Side-chain swaps in an antibody Fv against a PqqD family protein

The target was a PqqD family protein from Lachnospiraceae, or possibly one domain of it: MERDEKSSVTLSSSETQEHLPEGTKEENVRVFRANPNFLLREVAGESVLVPVGEAGMFENSVISLNETCSFLWKLFQEPRSAEDVIAEARKEYSDPDGEMEQGIKDFIREYLQYGLLKEE

Its site comprised a loop and strand running from Met57 to Asn66, together with a helical surface that mixed acidic and aromatic residues, including Asp106, Phe107, Glu110, Tyr111 and Tyr114.

The starting Fv was: VH: QITLKESGPTLVKPTQTLTLTCTVSGFFARKNNVHWIRQPPGKALEWLGVILEFGLVFYNAAFMSRLTITKDNSKNQVVLTMNNMDPVDTATYYCARSGTSDESPAYWGQGTLVTVSS VL: DIQMTQSPSSLSASVGDRVTITCKASQDVEFGLAWYQQKPGKAPKLLIYDASDLDTGVPDRFSGSGYGTDFTFTISSLQPEDIATYFCQQHYYMPQTFGQGTKLEIK

Co-folded model of the target and the binder:
């Protein structure tokens, strides 16, 4: 399988750091939520994200999700870590090729890149 | 060597559905963003949409009601389907891969002319 | 949609001439601007991305500049093989949009 590289575009760094004293249990867990400027709708049997509000960069485009991505999008309506979402996906889908964990991480990376997910 | 090649019918009747296949080589479709773009004879290029690495698709809203872009990763192919074709849809249709530095279509297929006529 | 307006729509120049083509976006597209060359019957070829960066293998006589809404494409010394239509394209907004093109001929 072809890996990473040359997919498309630039990266920005996404390092986070807590300045609290040690002992805070949440400081190393990255949490993501769906951008509220996109609403999931079913149109003619397809799941689409409709931009609303401050999504003007996508004003004249429509974003289509397949069934698996629609499932993941719905989970991110609440703030969740990658680990939380992986656990929920394992309840609903089998993973015979062992690719689920990486696929969900790739989903998060791509959706962050295009502002569809936000890190909290 | 990176190549893309469009294939499908060159003549379509009004109201019919067009299906074009972009077969890629030298890279994996599943790991790259692939655009569909068309050029009516003597006119500017029109961007139709892009399918991203992990299946997210952005469509030009002007075409969304008629347009579907999918990947078949087992065949290393990206497929365009456009319903309800009209003579104004006569154009050369291209698939293209984004470059490594930005989202500009950088590697283009040769294109295929589709004529929509009775 | 973002309108991309090129000037001039056509031009004729001699080998060795400096050629300049401009592109104006109807809204701020930052550096999200590319330039393409298209010869008759052929697919477009990317020359310049991010307003000023040459794509791999593109000769140094091609250059681009600009930011925001006003962009310039230059061929410093026109060669016979540069006969083509040139057009700009923005990719900052979706849908991506293209200029109408500038047809370049050699006198």
């Amino acid at each position: 399988m072809e890996r990473d590289e040359k997919s498309s575009v630039t990266l920005s760094s996404s390092e986070t750091q807590e300045h609290l004293p040690e002992g805070t249990k949440e400081e190393n867990v990255r949490v993501f939520r769906a951008n509220p400027n996109f609403l999931l709708r079913e149109v003619a049997g397809e799941s689409v994200l409709v931009p609303v509000g401050e999504a003007g960069m996508f004003e004249n485009s429509v974003i289509s999700l397949n069934e698996t991505c629609s499932f993941l999008w719905k989970l991110f309506q609440e703030p969740r870590s990658a680990e939380d979402v992986i656990a929920e996906a394992r309840k609903e889908y089998s993973d015979p090729d062992g690719e689920m964990e990486q696929g969900i991480k790739d989903f998060i990376r791509e959706y962050l890149q295009y502002g569809l997910l936000k890190e909290e | 060597q990176i190549t893309l090649k469009e294939s499908g019918p060159t003549l379509v009747k009004p109201t019919q559905t067009l299906t074009l296949t972009c077969t890629v080589s030298g890279f994996f479709a599943r790991k790259n963003n692939v655009h569909w773009i068309r050029q009516p004879p003597g006119k500017a290029l029109e961007w139709l949409g892009v399918i991203l690495e992990f299946g997210l698709v952005f469509y030009n809203a002007a075409f969304m009601s008629r347009l579907t872009i999918t990947k078949d990763n087992s065949k290393n192919q990206v497929v365009l389907t456009m319903n309800n074709m009209d003579p104004v849809d006569t154009a050369t249709y291209y698939c293209a891969r984004s470059g490594t530095s930005d989202e500009s279509p950088a590697y283009w297929g040769q294109g295929t002319l589709v004529t929509v006529s009775s | 949609d973002i309108q991309m307006t090129q000037s001039p729509s056509s031009l004729s120049a001699s080998v060795g001439d400096r050629v300049t083509i401009t592109c104006k976006a109807s809204q701020d597209v930052e550096f999200g601007l590319a330039w393409y060359q298209q010869k008759p019957g052929k697919a477009p070829k990317l020359l310049i991305y991010d307003a000023s960066d040459l794509d791999t293998g593109v000769p140094d006589r091609f250059s681009g500049s600009g930011y925001g809404t006003d962009f310039t494409f230059t061929i410093s010394s026109l060669q016979p093989e540069d006969i083509a239509t040139y057009f700009c394209q923005q990719h900052y907004y979706m849908p991506q949009t293209f200029g109408q093109g500038t047809k370049l001929e050699i006198k």

Numbering is sequential along each chain. Binder residues are marked VH or VL, and unmarked residues belong to the target. All structures and binding effects were predicted by computation, not measured.

In the starting model, CDR-H2 paired with the target strand through backbone hydrogen bonds from VH Val57 to Ser64 and from VH Tyr59 to Val62. VH Leu52, VH Phe54, VH Leu56 and VH Phe58 supplied nonpolar contacts, while CDR-L3 lay against the loop around Met57.

The first candidate combined VH L56A, VH S101D and VL M94T, and was predicted to perform better than the start. In CDR-H2, VH Leu56 had rested against Ile63, Tyr111 and Leu116, whereas alanine only grazed Ser64, Leu65 and Tyr111. The pose shifted, and VH Phe54 traded Glu110 for Phe107 and gained a backbone hydrogen bond to Asn66. VL Thr94 kept methionine's contacts and added Ser61, while VH 101 in CDR-H3 had no stable contact in either form. Smaller side chains may have let the Fv settle differently, though no swap was isolated. All three were carried forward.

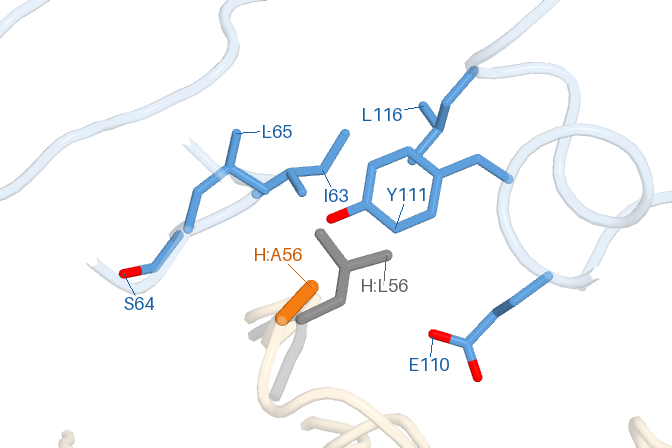
VH L56A near Ile63, Leu65 and Tyr111, with the old side chain gray, the new one orange and target residues blue. In every panel, a dashed line is a polar contact in that particular model; a bond that most other predictions lack is treated as absent in the text.

As for VH E103P in CDR-H3, the binder ended up with worse predicted binding than the best design so far. Glutamate had only brushed Tyr114, and proline brushed both Gln113 and Tyr114. Elsewhere, VH Glu53 lost a salt bridge with Arg109, so proline's rigid backbone may have acted indirectly. The swap was dropped.

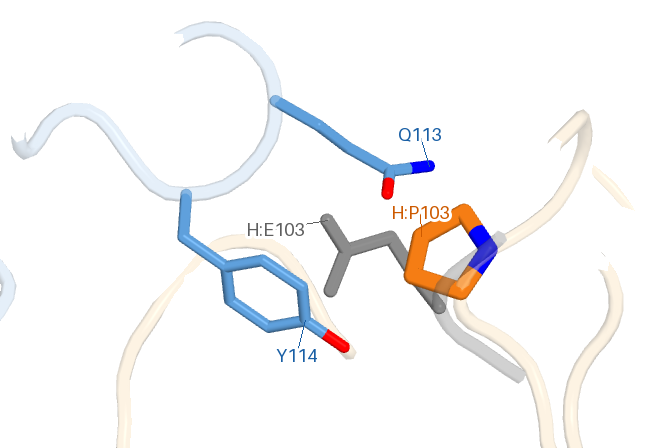
VH E103P beside Gln113 and Tyr114, with the old binder overlaid on the new pose.

Incorporating VH L52A sharply reduced predicted affinity. Leucine had lain against Glu110 and Tyr114, and with alanine the Fv could not be placed reliably. A methyl group was probably too short to cover that stretch of helix. Leucine stayed.

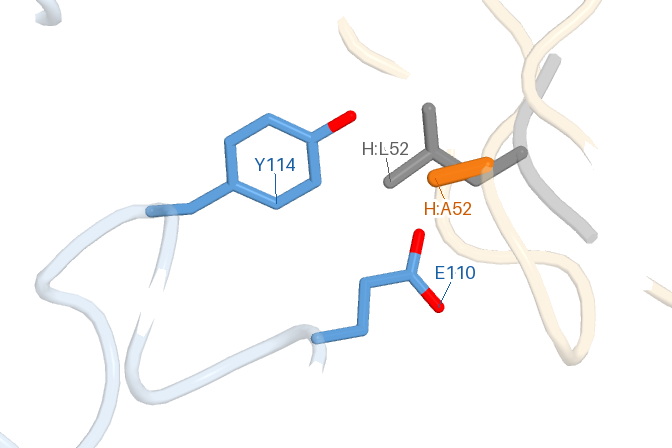
VH L52A beside Glu110 and Tyr114.

The candidate with VH Y59E, VL H91R and VL Y93M lost predicted affinity. VH Glu59 preserved the backbone bond to Val62 but gave up the ring's packing on Ser64. In CDR-L3, VL Met93 kept Met57 and lost Gly56, while VL 91 had no lasting contact before or after. Losing two aromatic surfaces may have mattered, but the pose also moved and the effects could not be separated. None was kept.

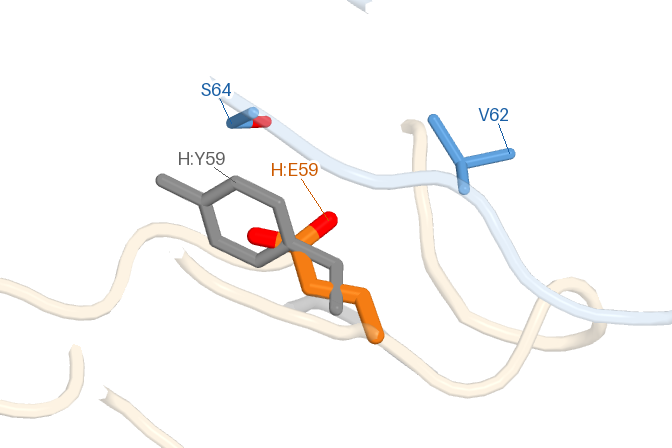
VH Y59E beside Val62 and Ser64.

What VH F54L produced was tighter predicted binding. Phenylalanine had contacted Gly103, Asp106 and Phe107. Leucine contacted Asp106, Phe107 and Glu110, with the backbone bond to Asn66 intact. The flexible aliphatic chain perhaps fitted the helix better than a flat ring, although the contacts alone did not explain the gain. This became the best design so far.

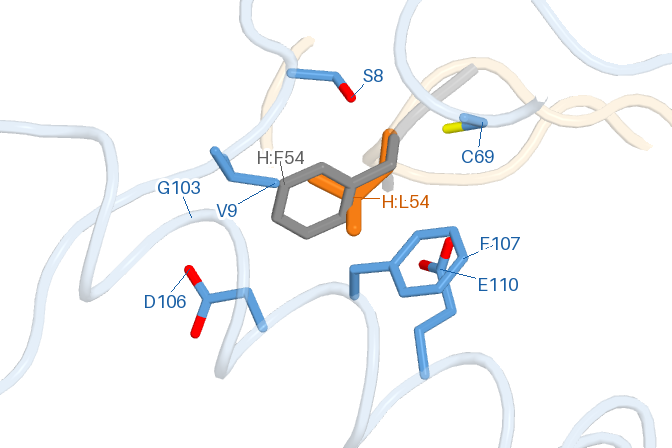
VH F54L among Gly103, Asp106, Phe107 and Glu110.

The form with VH L52Y, VH L54Q and VH E103I was predicted to perform far worse than the best design so far. No reliable complex emerged, so there were no new contacts to inspect. Both leucines had lain on the helix, where a bulky phenol or a polar amide may have fitted poorly, while VH Glu103 had only skimmed Tyr114. The set was discarded.

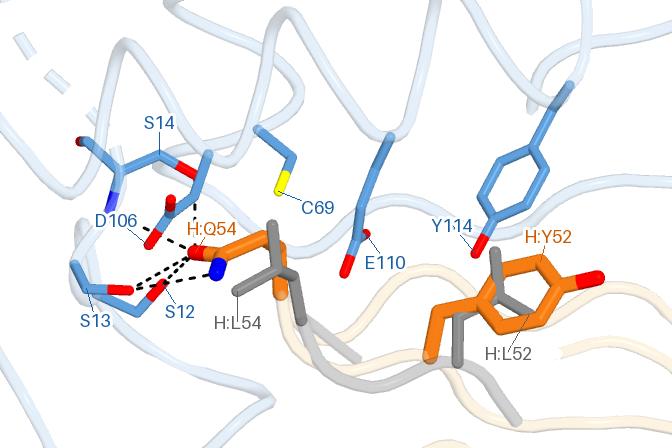
VH L54Q and VH L52Y with Cys69, Asp106, Glu110 and Tyr114.

As for VH E53L in CDR-H2, the binder ended up binding better in the model. Glutamate had sat close to the like charge of Glu110. Leucine instead packed against Asp106 and Glu110, and its backbone hydrogen-bonded to Glu110. Relief of charge repulsion was a plausible cause. In CDR-H1, VH Arg30 gained a salt bridge with Glu99 and VH Asn33 moved its hydrogen bond from Tyr114 to Glu110, while VH Leu54 left Asp106 and Glu110 for Gly103. The swap was adopted.

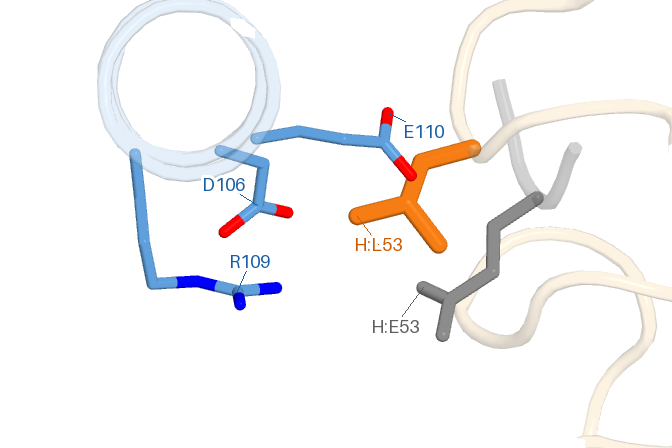
VH E53L beside Asp106, Arg109 and Glu110.

Incorporating VH T100K left predicted affinity about the same. Neither residue at this CDR-H3 position made a steady contact, so the added positive charge apparently found no partner. Threonine was retained.

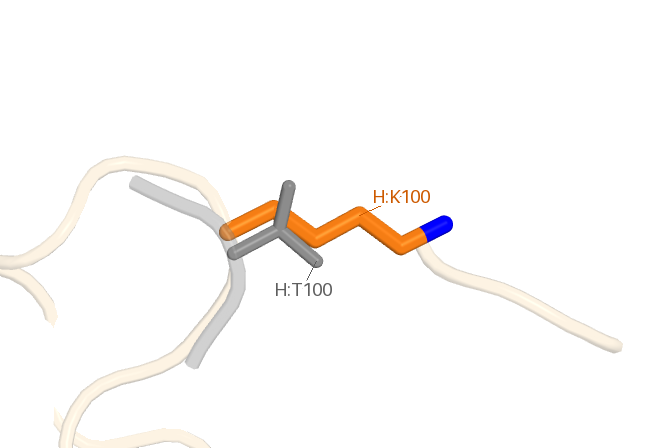
VH T100K, with no target residue near enough to draw.

The VH L54V candidate was predicted to lose affinity. The backbone bond to Asn66 survived, but the side chain moved from Gly103 to Thr68, Cys69 and Phe107. The pose shifted, separating VH Ala56 from Leu65 and VL Tyr92 from Met57. Valine is shorter and branches nearer the backbone, which may have seated the loop less favorably. Leucine remained.

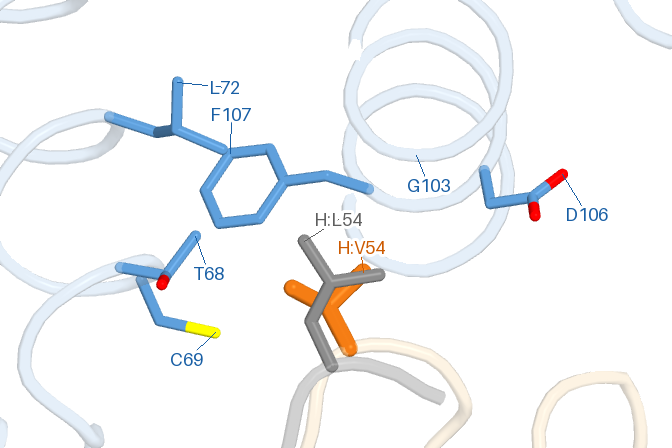
VH L54V among Thr68, Cys69, Gly103 and Phe107.

What VH R30N, VH E103F and VL Y92L produced together was weaker predicted binding. VH Asn30 lacked the salt bridge with Glu99, and VH Phe103 lay against Gln113 and Tyr114 without glutamate's hydrogen bond to Gln113. VL Leu92 exchanged packing on Met57 for a glancing contact with target Phe58, and VL Thr94 lost its backbone bond to Met57. New VL contacts elsewhere apparently did not compensate, and the swaps were dropped.

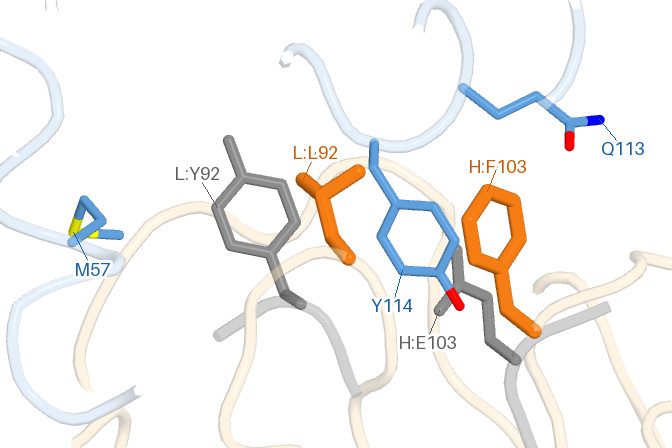
VH E103F and VL Y92L with Met57, Gln113 and Tyr114.

The VH G55S form performed far worse in the prediction than the best design so far. Glycine had lightly touched Asn66, and serine added only a faint contact with Ser64. However, VH Leu53 lost Asp106, VH Leu54 lost Gly103 and VH Arg30 lost its salt bridge. CDR-H2 may have needed a backbone shape that glycine adopts more easily. Glycine stayed.

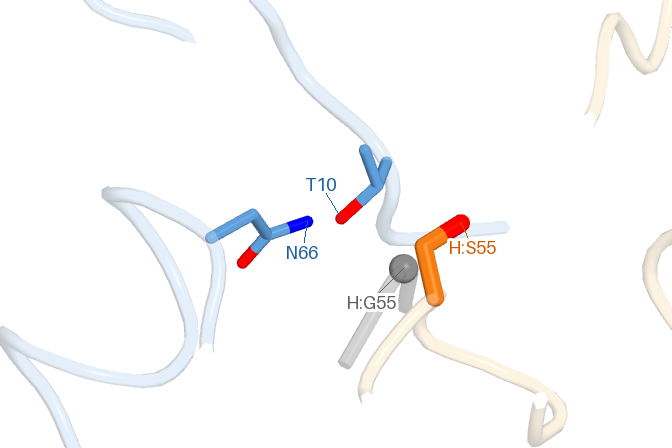
VH G55S with Thr10 and Asn66.

With VH L52W, VH F58Y and VL Y93S, the binder ended up with much worse predicted binding. Tryptophan kept leucine's partners and also reached target Phe58, Tyr111 and Leu116. Meanwhile VH Tyr58 lost Tyr114 and Leu116, VH Asn33 lost its bond to Glu110, and VL Ser93 scarcely reached Met57. The large indole may have gained its contacts by crowding its neighbors, though it was not tested alone. The candidate was set aside.

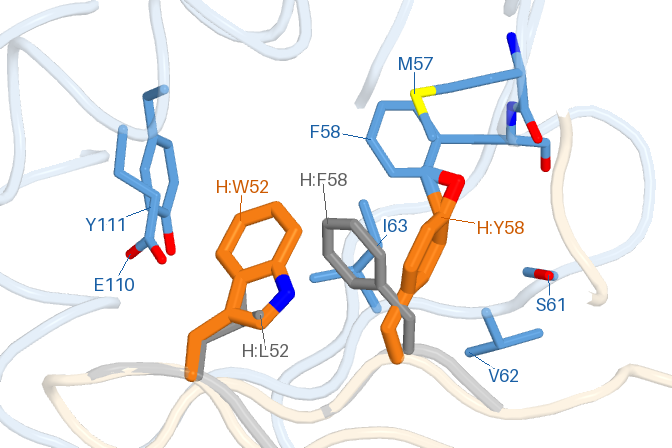
VH F58Y and VH L52W near target Phe58, Ile63, Glu110 and Tyr111.

Incorporating VH N33G, VH A56E and VL Y93S greatly reduced predicted affinity. VH Gly33 lost the hydrogen bond to Glu110. VH Ala56 had nestled against Leu65 and Cys69, whereas glutamate met Leu65 and Tyr111 and brought negative charge near Glu110. VL Ser93 lost hold of Met57, and the VH Arg30 salt bridge disappeared. Taking a partner from Glu110 while adding repulsion probably contributed. None of these swaps was adopted here.

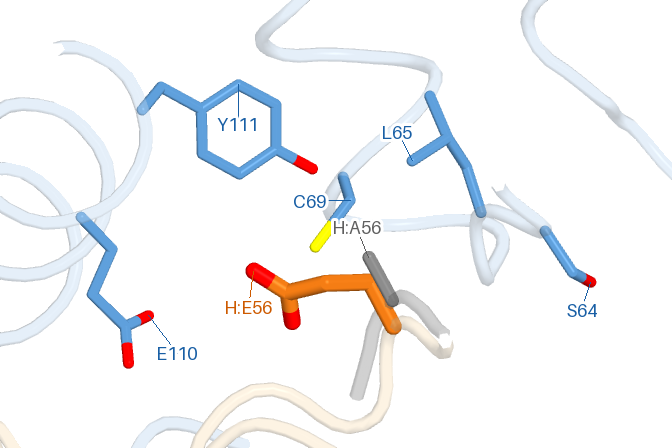
VH A56E among Leu65, Cys69, Glu110 and Tyr111.

The candidate with VH F58L, VH D102S and VL Y93S gained predicted affinity. VH Leu58 kept target Phe58, Ile63 and Tyr114 but released Leu116. VH Ser102 lost aspartate's faint contacts with Gln113 and Tyr114, and VL Ser93 still rested on Met57. In the shifted pose, VL Thr94 traded packing on target Phe58 and Ser61 for a hydrogen bond to Ser61. The contacts did not single out a cause, and all three swaps were kept.

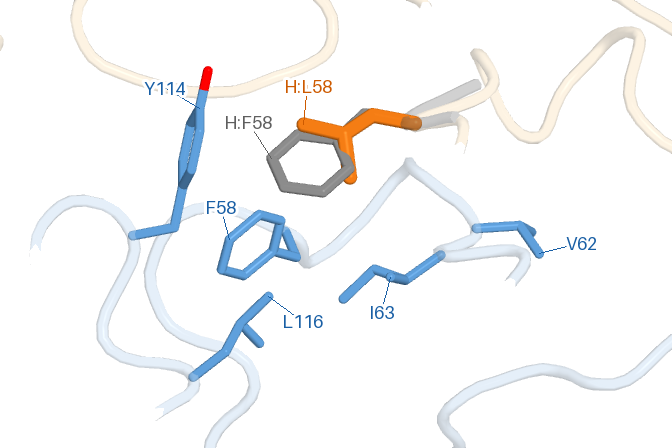
VH F58L beside target Phe58, Ile63, Tyr114 and Leu116.

That candidate was the best overall, with a confidently modelled interface and far better predicted binding than the start: VH: QITLKESGPTLVKPTQTLTLTCTVSGFFARKNNVHWIRQPPGKALEWLGVILLLGAVLYNAAFMSRLTITKDNSKNQVVLTMNNMDPVDTATYYCARSGTDSESPAYWGQGTLVTVSS VL: DIQMTQSPSSLSASVGDRVTITCKASQDVEFGLAWYQQKPGKAPKLLIYDASDLDTGVPDRFSGSGYGTDFTFTISSLQPEDIATYFCQQHYSTPQTFGQGTKLEIK

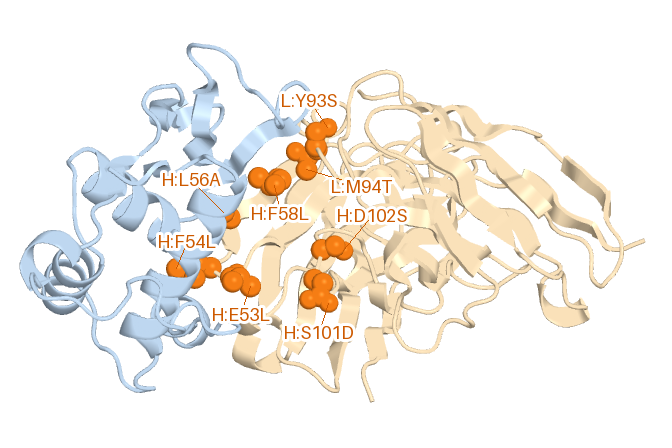
The whole final complex, with the target pale blue, the binder pale orange and side chains changed from the start as orange spheres.

Overall, the predictions favored a CDR-H2 that paired with the target strand through the backbone of VH Val57 and VH Tyr59 and presented medium-sized nonpolar side chains to the helix. That meant leucine at VH 52, VH 53 and VH 54, followed by glycine at VH 55. VH Ala56 and VH Leu58 suited this arrangement, although both arrived with other swaps. Polar partners surrounded that core: VH Arg30 for Glu99, VH Asn33 for Glu110, VH Glu103 for Gln113 and Tyr114, and VL Thr94 for Met57 and Ser61.

The predictions disfavored acidic side chains near Glu110, alanine at VH 52, valine at VH 54, serine at VH 55 and proline at VH 103. Large aromatics at VH 52 also fared poorly, though they were tried only in combination.